# Nanobody swaps against a YdhG-like domain-containing protein

Target, from *Corynebacterium lizhenjunii*: MNSIDDLTPEQQERYHELADHWEYITGQLDIPYQPISIEPAWFDGDPVTISAVSRNWGPRITFRSFIPAATPNACSEFLLIEDGDFRYTLEIRLNTIGVERGIYLAKKALALFRAEQVGR

Starting nanobody (VHH): QVQLVESGGGLVQPGGSLRLSCAASGIIFSLNSAGWYRQAPGKQRELVARSITVDITLYADSVKGRFTISRDNDKSTVYLQMNSLKPEDTAVYYCNIGESDFFDSSGEQSWGQGTQVTVSS

This is the structural model for those sequences.
Amino acid sequence: MNSIDDLTPEQQERYHELADHWEYITGQLDIPYQPISIEPAWFDGDPVTISAVSRNWGPRITFRSFIPAATPNACSEFLLIEDGDFRYTLEIRLNTIGVERGIYLAKKALALFRAEQVGR
Amino acid sequence: QVQLVESGGGLVQPGGSLRLSCAASGIIFSLNSAGWYRQAPGKQRELVARSITVDITLYADSVKGRFTISRDNDKSTVYLQMNSLKPEDTAVYYCNIGESDFFDSSGEQSWGQGTQVTVSS
């Protein structure tokens, strides 16, 4: 996967907005910033996938988006929170509930996962 | 009285697909989480996927990427699309409806009768 130069101008606008969301999310969750990466569409018209993965201690956090070429403003936006001890992934759709509500839910999930690991 | 009607189970070859449905009545569906659990012979029942809300879902890592839960609140129905099925997915699949929470199912719970999914060549 190479660069944002492979995106349409409309997809590039969404890419930058999503990158800003991810940077904000990492700051709010107190996890290391990791740059987002791009998987180009295999065929014209296919969505472009972007993602980033970060963690501090315990749960792994993935930011993911699918940016359609025809309707980039209708892109999906997700946070995935993986708890290795419980073998589950919580998927939070950010594009419908908003970044702030998503951060709140992510913090709640992280607190629950950390309590499970410590308090047996 | 809550009633859950499950459908969509069956016998399928490895790599195949099935779509499970569970229609609910007698409950305010949109206020509850809805999900799927499974139980294989000799094993404890395990969570497969839960739709906590239309925007918040929980998946077992063993099915993530292969199974997709969805819900239609207008039809009071929860679905499980199962792709890339493996013999390890063979189990009785149960629909469950209860209070919305991440992992906690300690509130009032309603269960379907189960539908058999068998993945065998």

The site on this YdhG-like domain-containing protein centered on a strand, Y88 to R93, and neighboring helical residues. The binder's CDR2 lay along that strand, with D55, T57 and Y59 making backbone hydrogen bonds to target R93, E91 and T89, respectively. Between them, binder I56 and L58 rested on target L90. In the binder's framework, D61 extended the backbone pairing to target R87, and K64 formed a salt bridge with target E82. From CDR3, F102 and F103 covered a largely hydrophobic surface spanning strand and helix.

Numbering is sequential along each chain and follows no antibody scheme, and every swap was in the binder. All structures and effects were computed rather than measured, with each effect reflecting how a predicted interface was rated.

## 1. L58V

L58V was predicted to weaken binding relative to the starting design, which remained the current lead. This CDR2 leucine had rested against target L90, and with valine the binder could not be placed reliably. The shorter side chain may have failed to reach its hydrophobic partner.

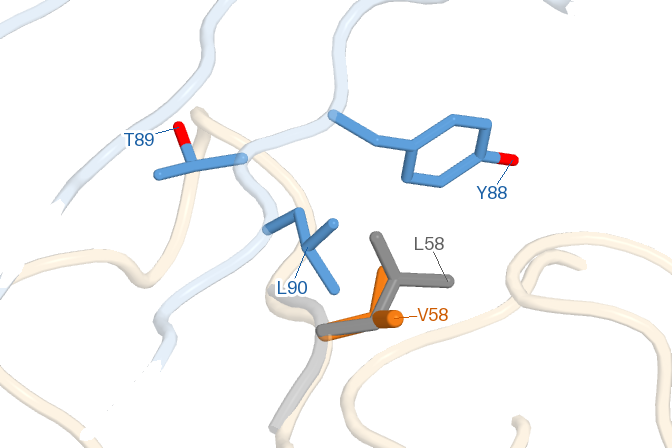
L58V near target Y88, T89 and L90, with the old side chain in gray, the new one in orange and target residues in blue. Each close-up shows one of several predicted models, with close polar atoms joined by dashes; the text counts only contacts that most of the models share.

## 2. L58I/F103N

The L58I/F103N mutant was a far poorer predicted binder and was dropped. Binder L58 had touched target L90, while F103 had lain against target Y88 and F113. No dependable complex emerged for the mutant. Replacing an aromatic ring with a small polar amide plausibly cost hydrophobic contact, although the altered branching at 58 could also have contributed.

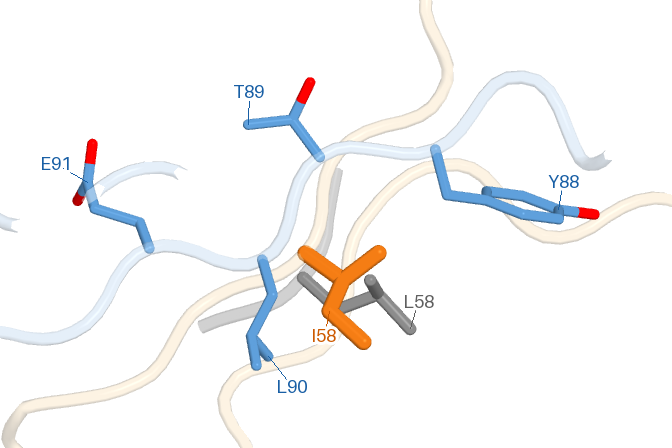
L58I near target Y88, T89, L90 and E91, with the mutant laid onto the earlier design's pose.

## 3. Y59S

Y59S was computed to be favorable, and this mutant became the current lead. Tyrosine and serine made the same backbone hydrogen bond from CDR2 to target T89. That bond needs no particular side chain, so its survival made sense, but the contacts did not explain the gain.

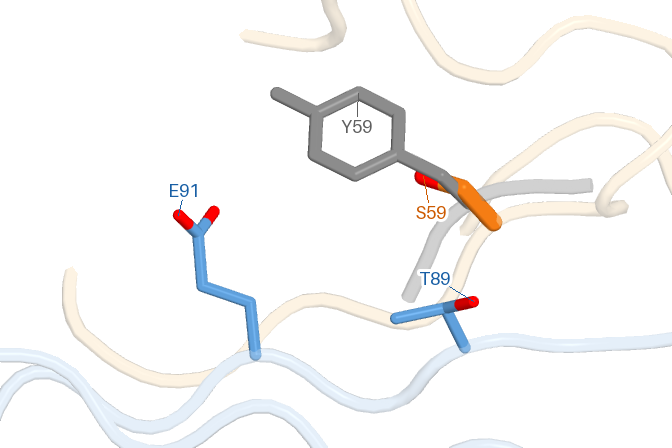
Y59S beside target T89 and E91.

## 4. D55E/F102M

The predicted effect of D55E/F102M was strongly negative, and neither swap was kept. Besides its backbone bond to target R93, binder D55 had hydrogen-bonded to target T96 and touched target I97. Binder F102 had sat against target L90, K108 and L112. The mutant's placement was too uncertain to interpret, so the longer acid, the loss of the ring, or both could have been responsible.

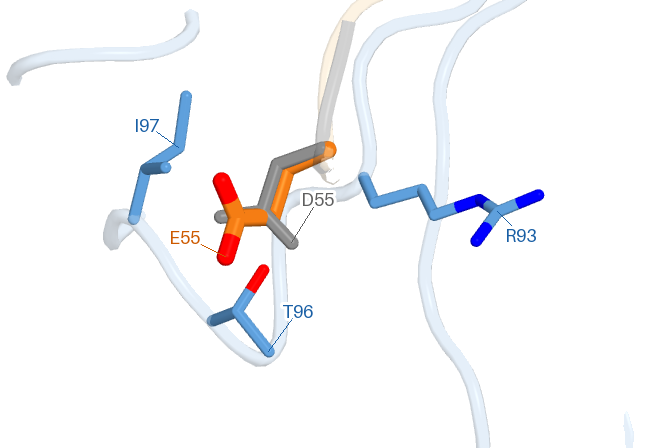
D55E with target R93, T96 and I97.

## 5. N32Y/I56V

N32Y/I56V was predicted to strengthen binding, and both swaps joined Y59S in the current lead. Position 32 in CDR1 had no consistent contact with the target before or after. In CDR2, I56 had reached target L90 and L105, whereas valine, one carbon smaller, touched only the former. These contacts offered no clear reason for the improvement, and neither swap could be credited alone.

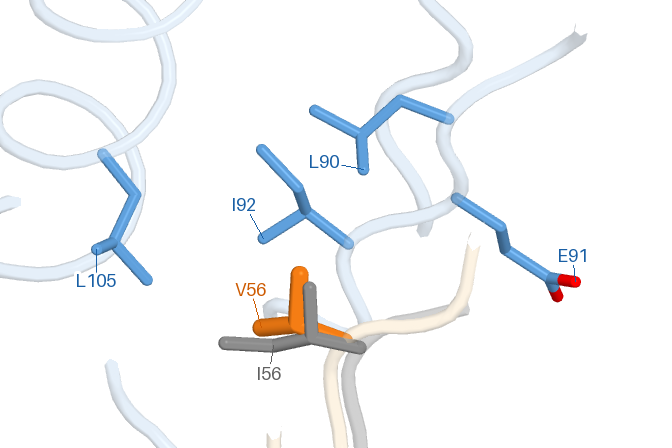
I56V among target L90, E91, I92 and L105.

## 6. D55Y

D55Y was computed to be highly unfavorable, leaving the current lead unchanged. Tyrosine preserved the backbone bond to target R93 and the contact with target I97. However, it only leaned on target T96, where aspartate had made a hydrogen bond, and it no longer nestled against target R93. A bulky ring may have fitted poorly at this end of the paired strands.

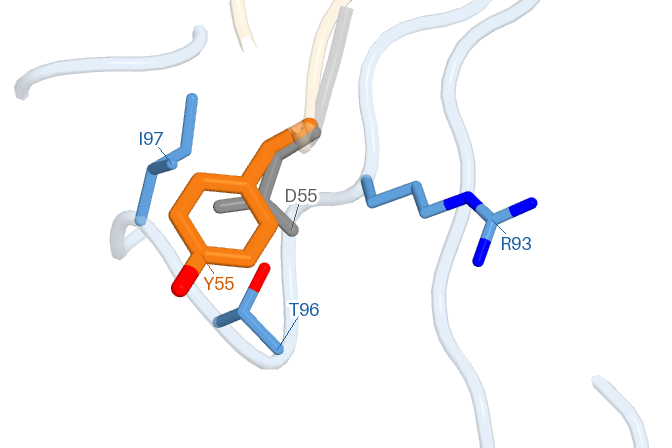
D55Y beside target R93, T96 and I97.

## 7. S59G/F102H

S59G/F102H left predicted binding about the same and was not carried forward. Glycine kept the backbone bond to target T89. Binder F102 had contacted target L90, L105, K108, A109 and L112, but the more polar histidine found no lasting partner, and binder L58 lost a contact it had acquired with target Y88.

Elsewhere, binder L47 met target G119, the backbone of binder D101 hydrogen-bonded to target K108, and binder S105 bonded to the backbone of target R120. These additions may have offset the lost hydrophobic contacts.

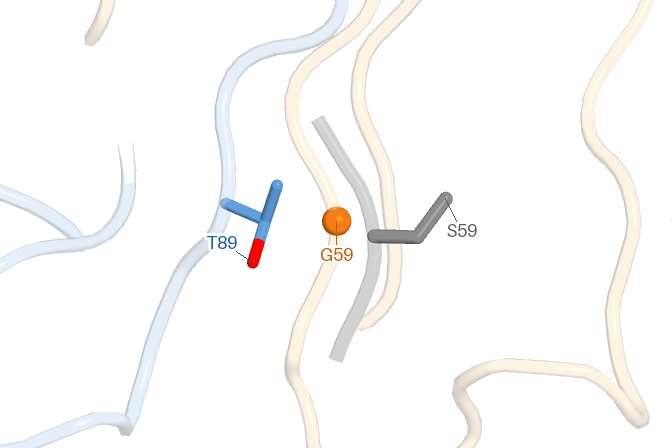
S59G next to target T89.

## 8. D55H

D55H gave a much poorer predicted binder, so the current lead stood. Histidine retained the backbone bond to target R93, the hydrogen bond to target T96 and the contact with target I97, while its packing shifted from target R93 to T96. Such modest changes did little to explain the drop. A hydrogen bond to the threonine was evidently insufficient, and the ring's size may have mattered more.

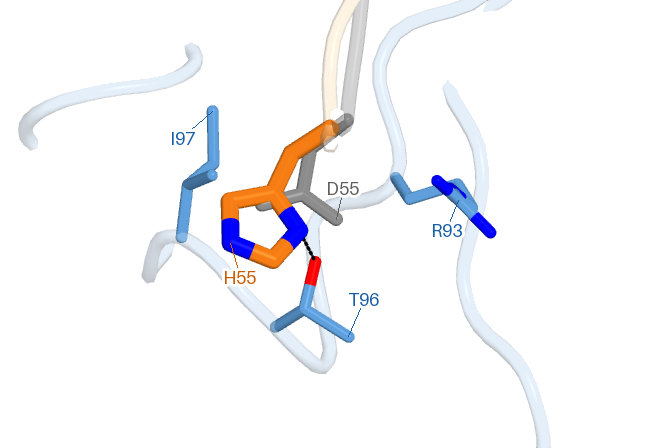
D55H alongside target R93, T96 and I97.

## 9. D55W/S59M

D55W/S59M was predicted to weaken binding greatly and was set aside. Both positions held their backbone bonds, to target R93 and T89 respectively. Tryptophan lay against target R93, T96 and I97 but lacked aspartate's hydrogen bond to the threonine. The result resembled those for the other rings at 55, though a contribution from methionine could not be excluded.

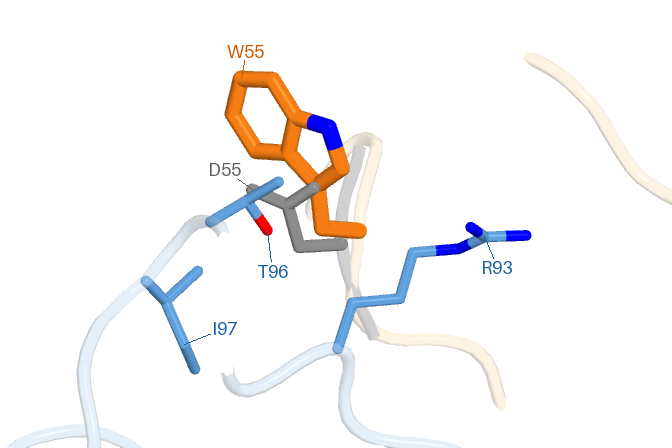
D55W near target R93, T96 and I97.

## 10. L58D

For L58D, the predicted effect was strongly negative, and leucine stayed. In the current lead it touched target Y88 and L90, whereas the mutant had no well-defined binding arrangement. Burying a carboxylate against those hydrophobic side chains would strip away its water with little in return, a likely reason for the loss.

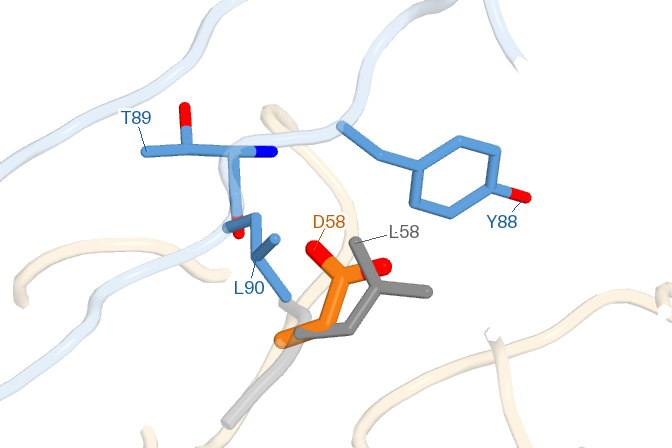
L58D near target Y88, T89 and L90, with the mutant superimposed on the earlier design's pose.

## 11. D55E/T57H

D55E/T57H was computed to be very unfavorable and was discarded. Binder D55 and T57 had paired with the backbone of target R93 and E91, but the mutant could not be positioned with any certainty. Both mutants containing D55E had now behaved this way, which cast suspicion on the longer acid without isolating it.

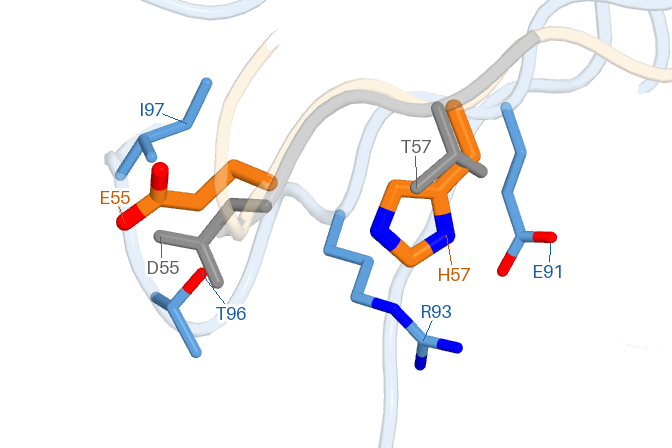
D55E/T57H with target E91, R93, T96 and I97.

## 12. S59Y/F102L

The S59Y/F102L mutant was a poorer predicted binder and did not replace the current lead. Position 59 kept its backbone bond to target T89. Leucine at 102 still met target L90, K108, A109 and L112, but missed target L105, which phenylalanine had reached. That may have cost something, although undoing the favorable Y59S swap could also have accounted for the decline.

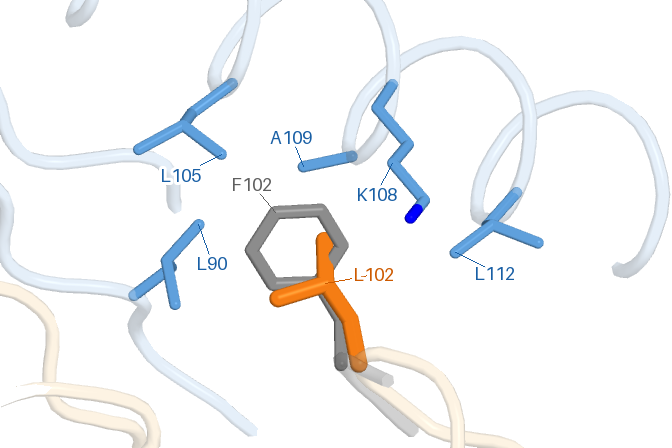
F102L among target L90, L105, K108, A109 and L112.

## 13. T57E/S59L

T57E/S59L had a negative predicted effect, and neither swap was retained. The backbone bonds to target E91 and T89 persisted, but the new glutamate sat close to the like charge of target E91. Repulsion between the acids was a reasonable explanation, with the role of leucine at 59 unresolved.

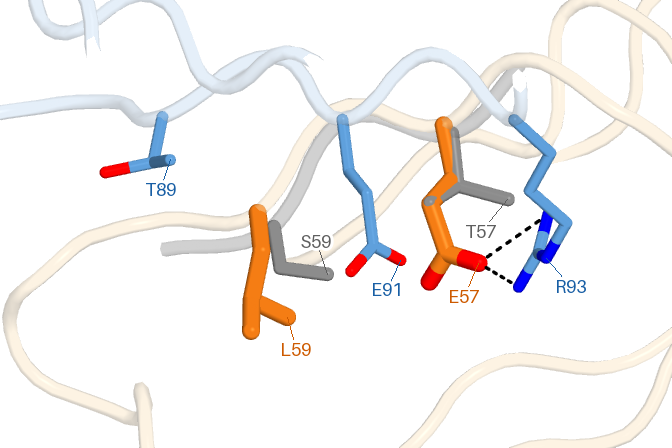
T57E/S59L beside target T89, E91 and R93.

## 14. D55G/D104G

D55G/D104G produced a better predicted binder, which became the current lead. Glycine at 55 kept only the backbone bond to target R93, giving up the hydrogen bond to target T96 and the packing against target R93 and I97. Meanwhile, neighboring binder V56 gained contacts with target I97 and L105.

Removing the side chain at 55 may have let CDR2 settle closer to these hydrophobic residues. Position 104 in CDR3 had no persistent target contact in either form, but an indirect benefit from that swap remained possible.

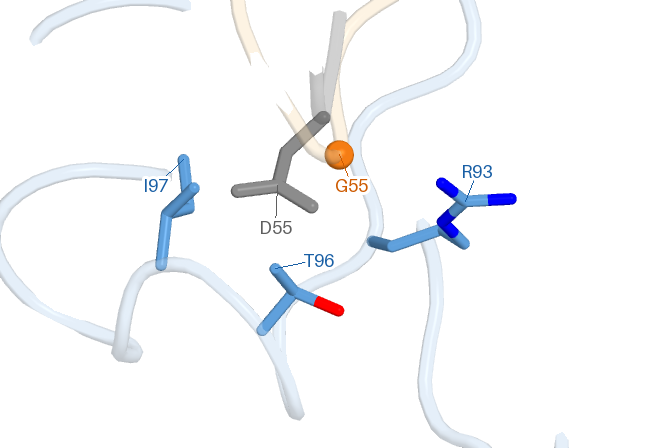
D55G with target R93, T96 and I97.

## 15. V56I/F102W

V56I/F102W was predicted to weaken binding sharply, so the current lead was kept. Isoleucine at 56 still touched target I97 and L105 but lost valine's contact with target I92. Tryptophan at 102 stayed on target L90, L105 and L112 while losing target K108 and A109. Both side chains grew yet lost partners, suggesting a poorer fit at one or both positions.

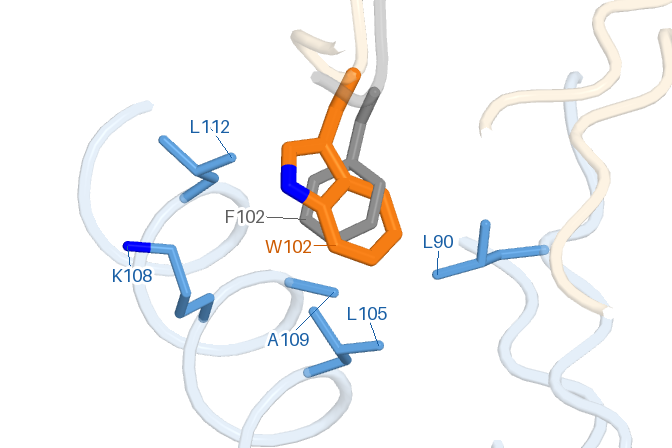
F102W near target L90, L105, K108, A109 and L112.

## 16. S59R

S59R was computed to be roughly neutral and was not adopted. Arginine maintained serine's backbone bond to target T89, while binder K64 lost its salt bridge with target E82 and its hydrogen bond to target T89. This suggested that position 59 could accept a long, charged side chain, and that the lysine's contacts were dispensable in this setting.

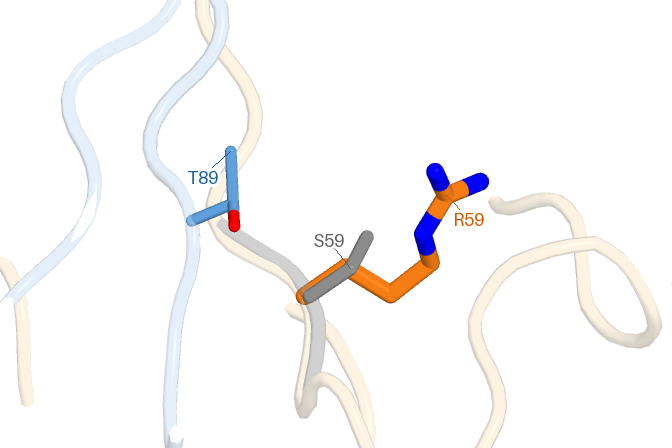
S59R next to target T89.

## The final design

The best design overall was mutant 14: QVQLVESGGGLVQPGGSLRLSCAASGIIFSLYSAGWYRQAPGKQRELVARSITVGVTLSADSVKGRFTISRDNDKSTVYLQMNSLKPEDTAVYYCNIGESDFFGSSGEQSWGQGTQVTVSS

It carried N32Y/D55G/I56V/Y59S/D104G and was a far better predicted binder than the starting nanobody, with a confidently modelled interface.

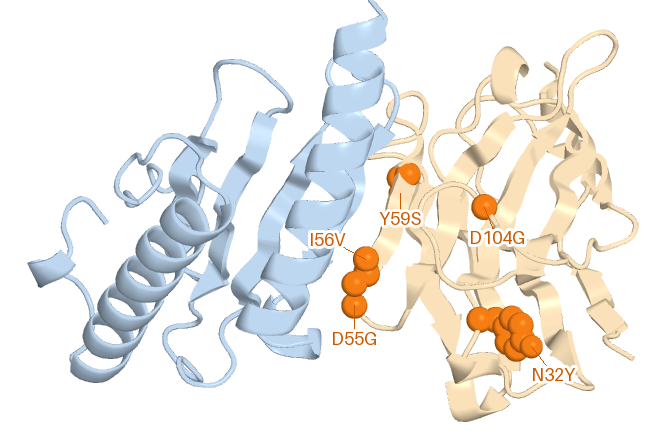
The whole final complex, with the target in pale blue, the binder in pale orange and side chains that differ from the start as orange spheres.

## What this target wants from a binder

The predictions favored backbone pairing of binder positions 55, 57, 59 and 61 with target R93, E91, T89 and R87, supported by hydrophobic side chains. In CDR2, these were valine at 56, against target I92, I97 and L105, and leucine at 58, against target L90. In CDR3, phenylalanine at 102 bridged target L90 and the helix from L105 to L112, while phenylalanine at 103 covered target Y88, L112 and F113. The ring at 102 was not strictly required, since a mutant with histidine there and new contacts elsewhere held level.

Along the paired strand, the favored design had glycine at 55 (introduced together with D104G), uncharged threonine at 57 and serine at 59, where arginine did about as well and tyrosine worse. The predictions argued against side chains larger than aspartate at 55 and against shortening leucine 58 or making it acidic. More tentatively, because the evidence came from paired swaps, they also disfavored an acid at 57 beside target E91, added bulk at 56 and 102, and a small polar residue at 103.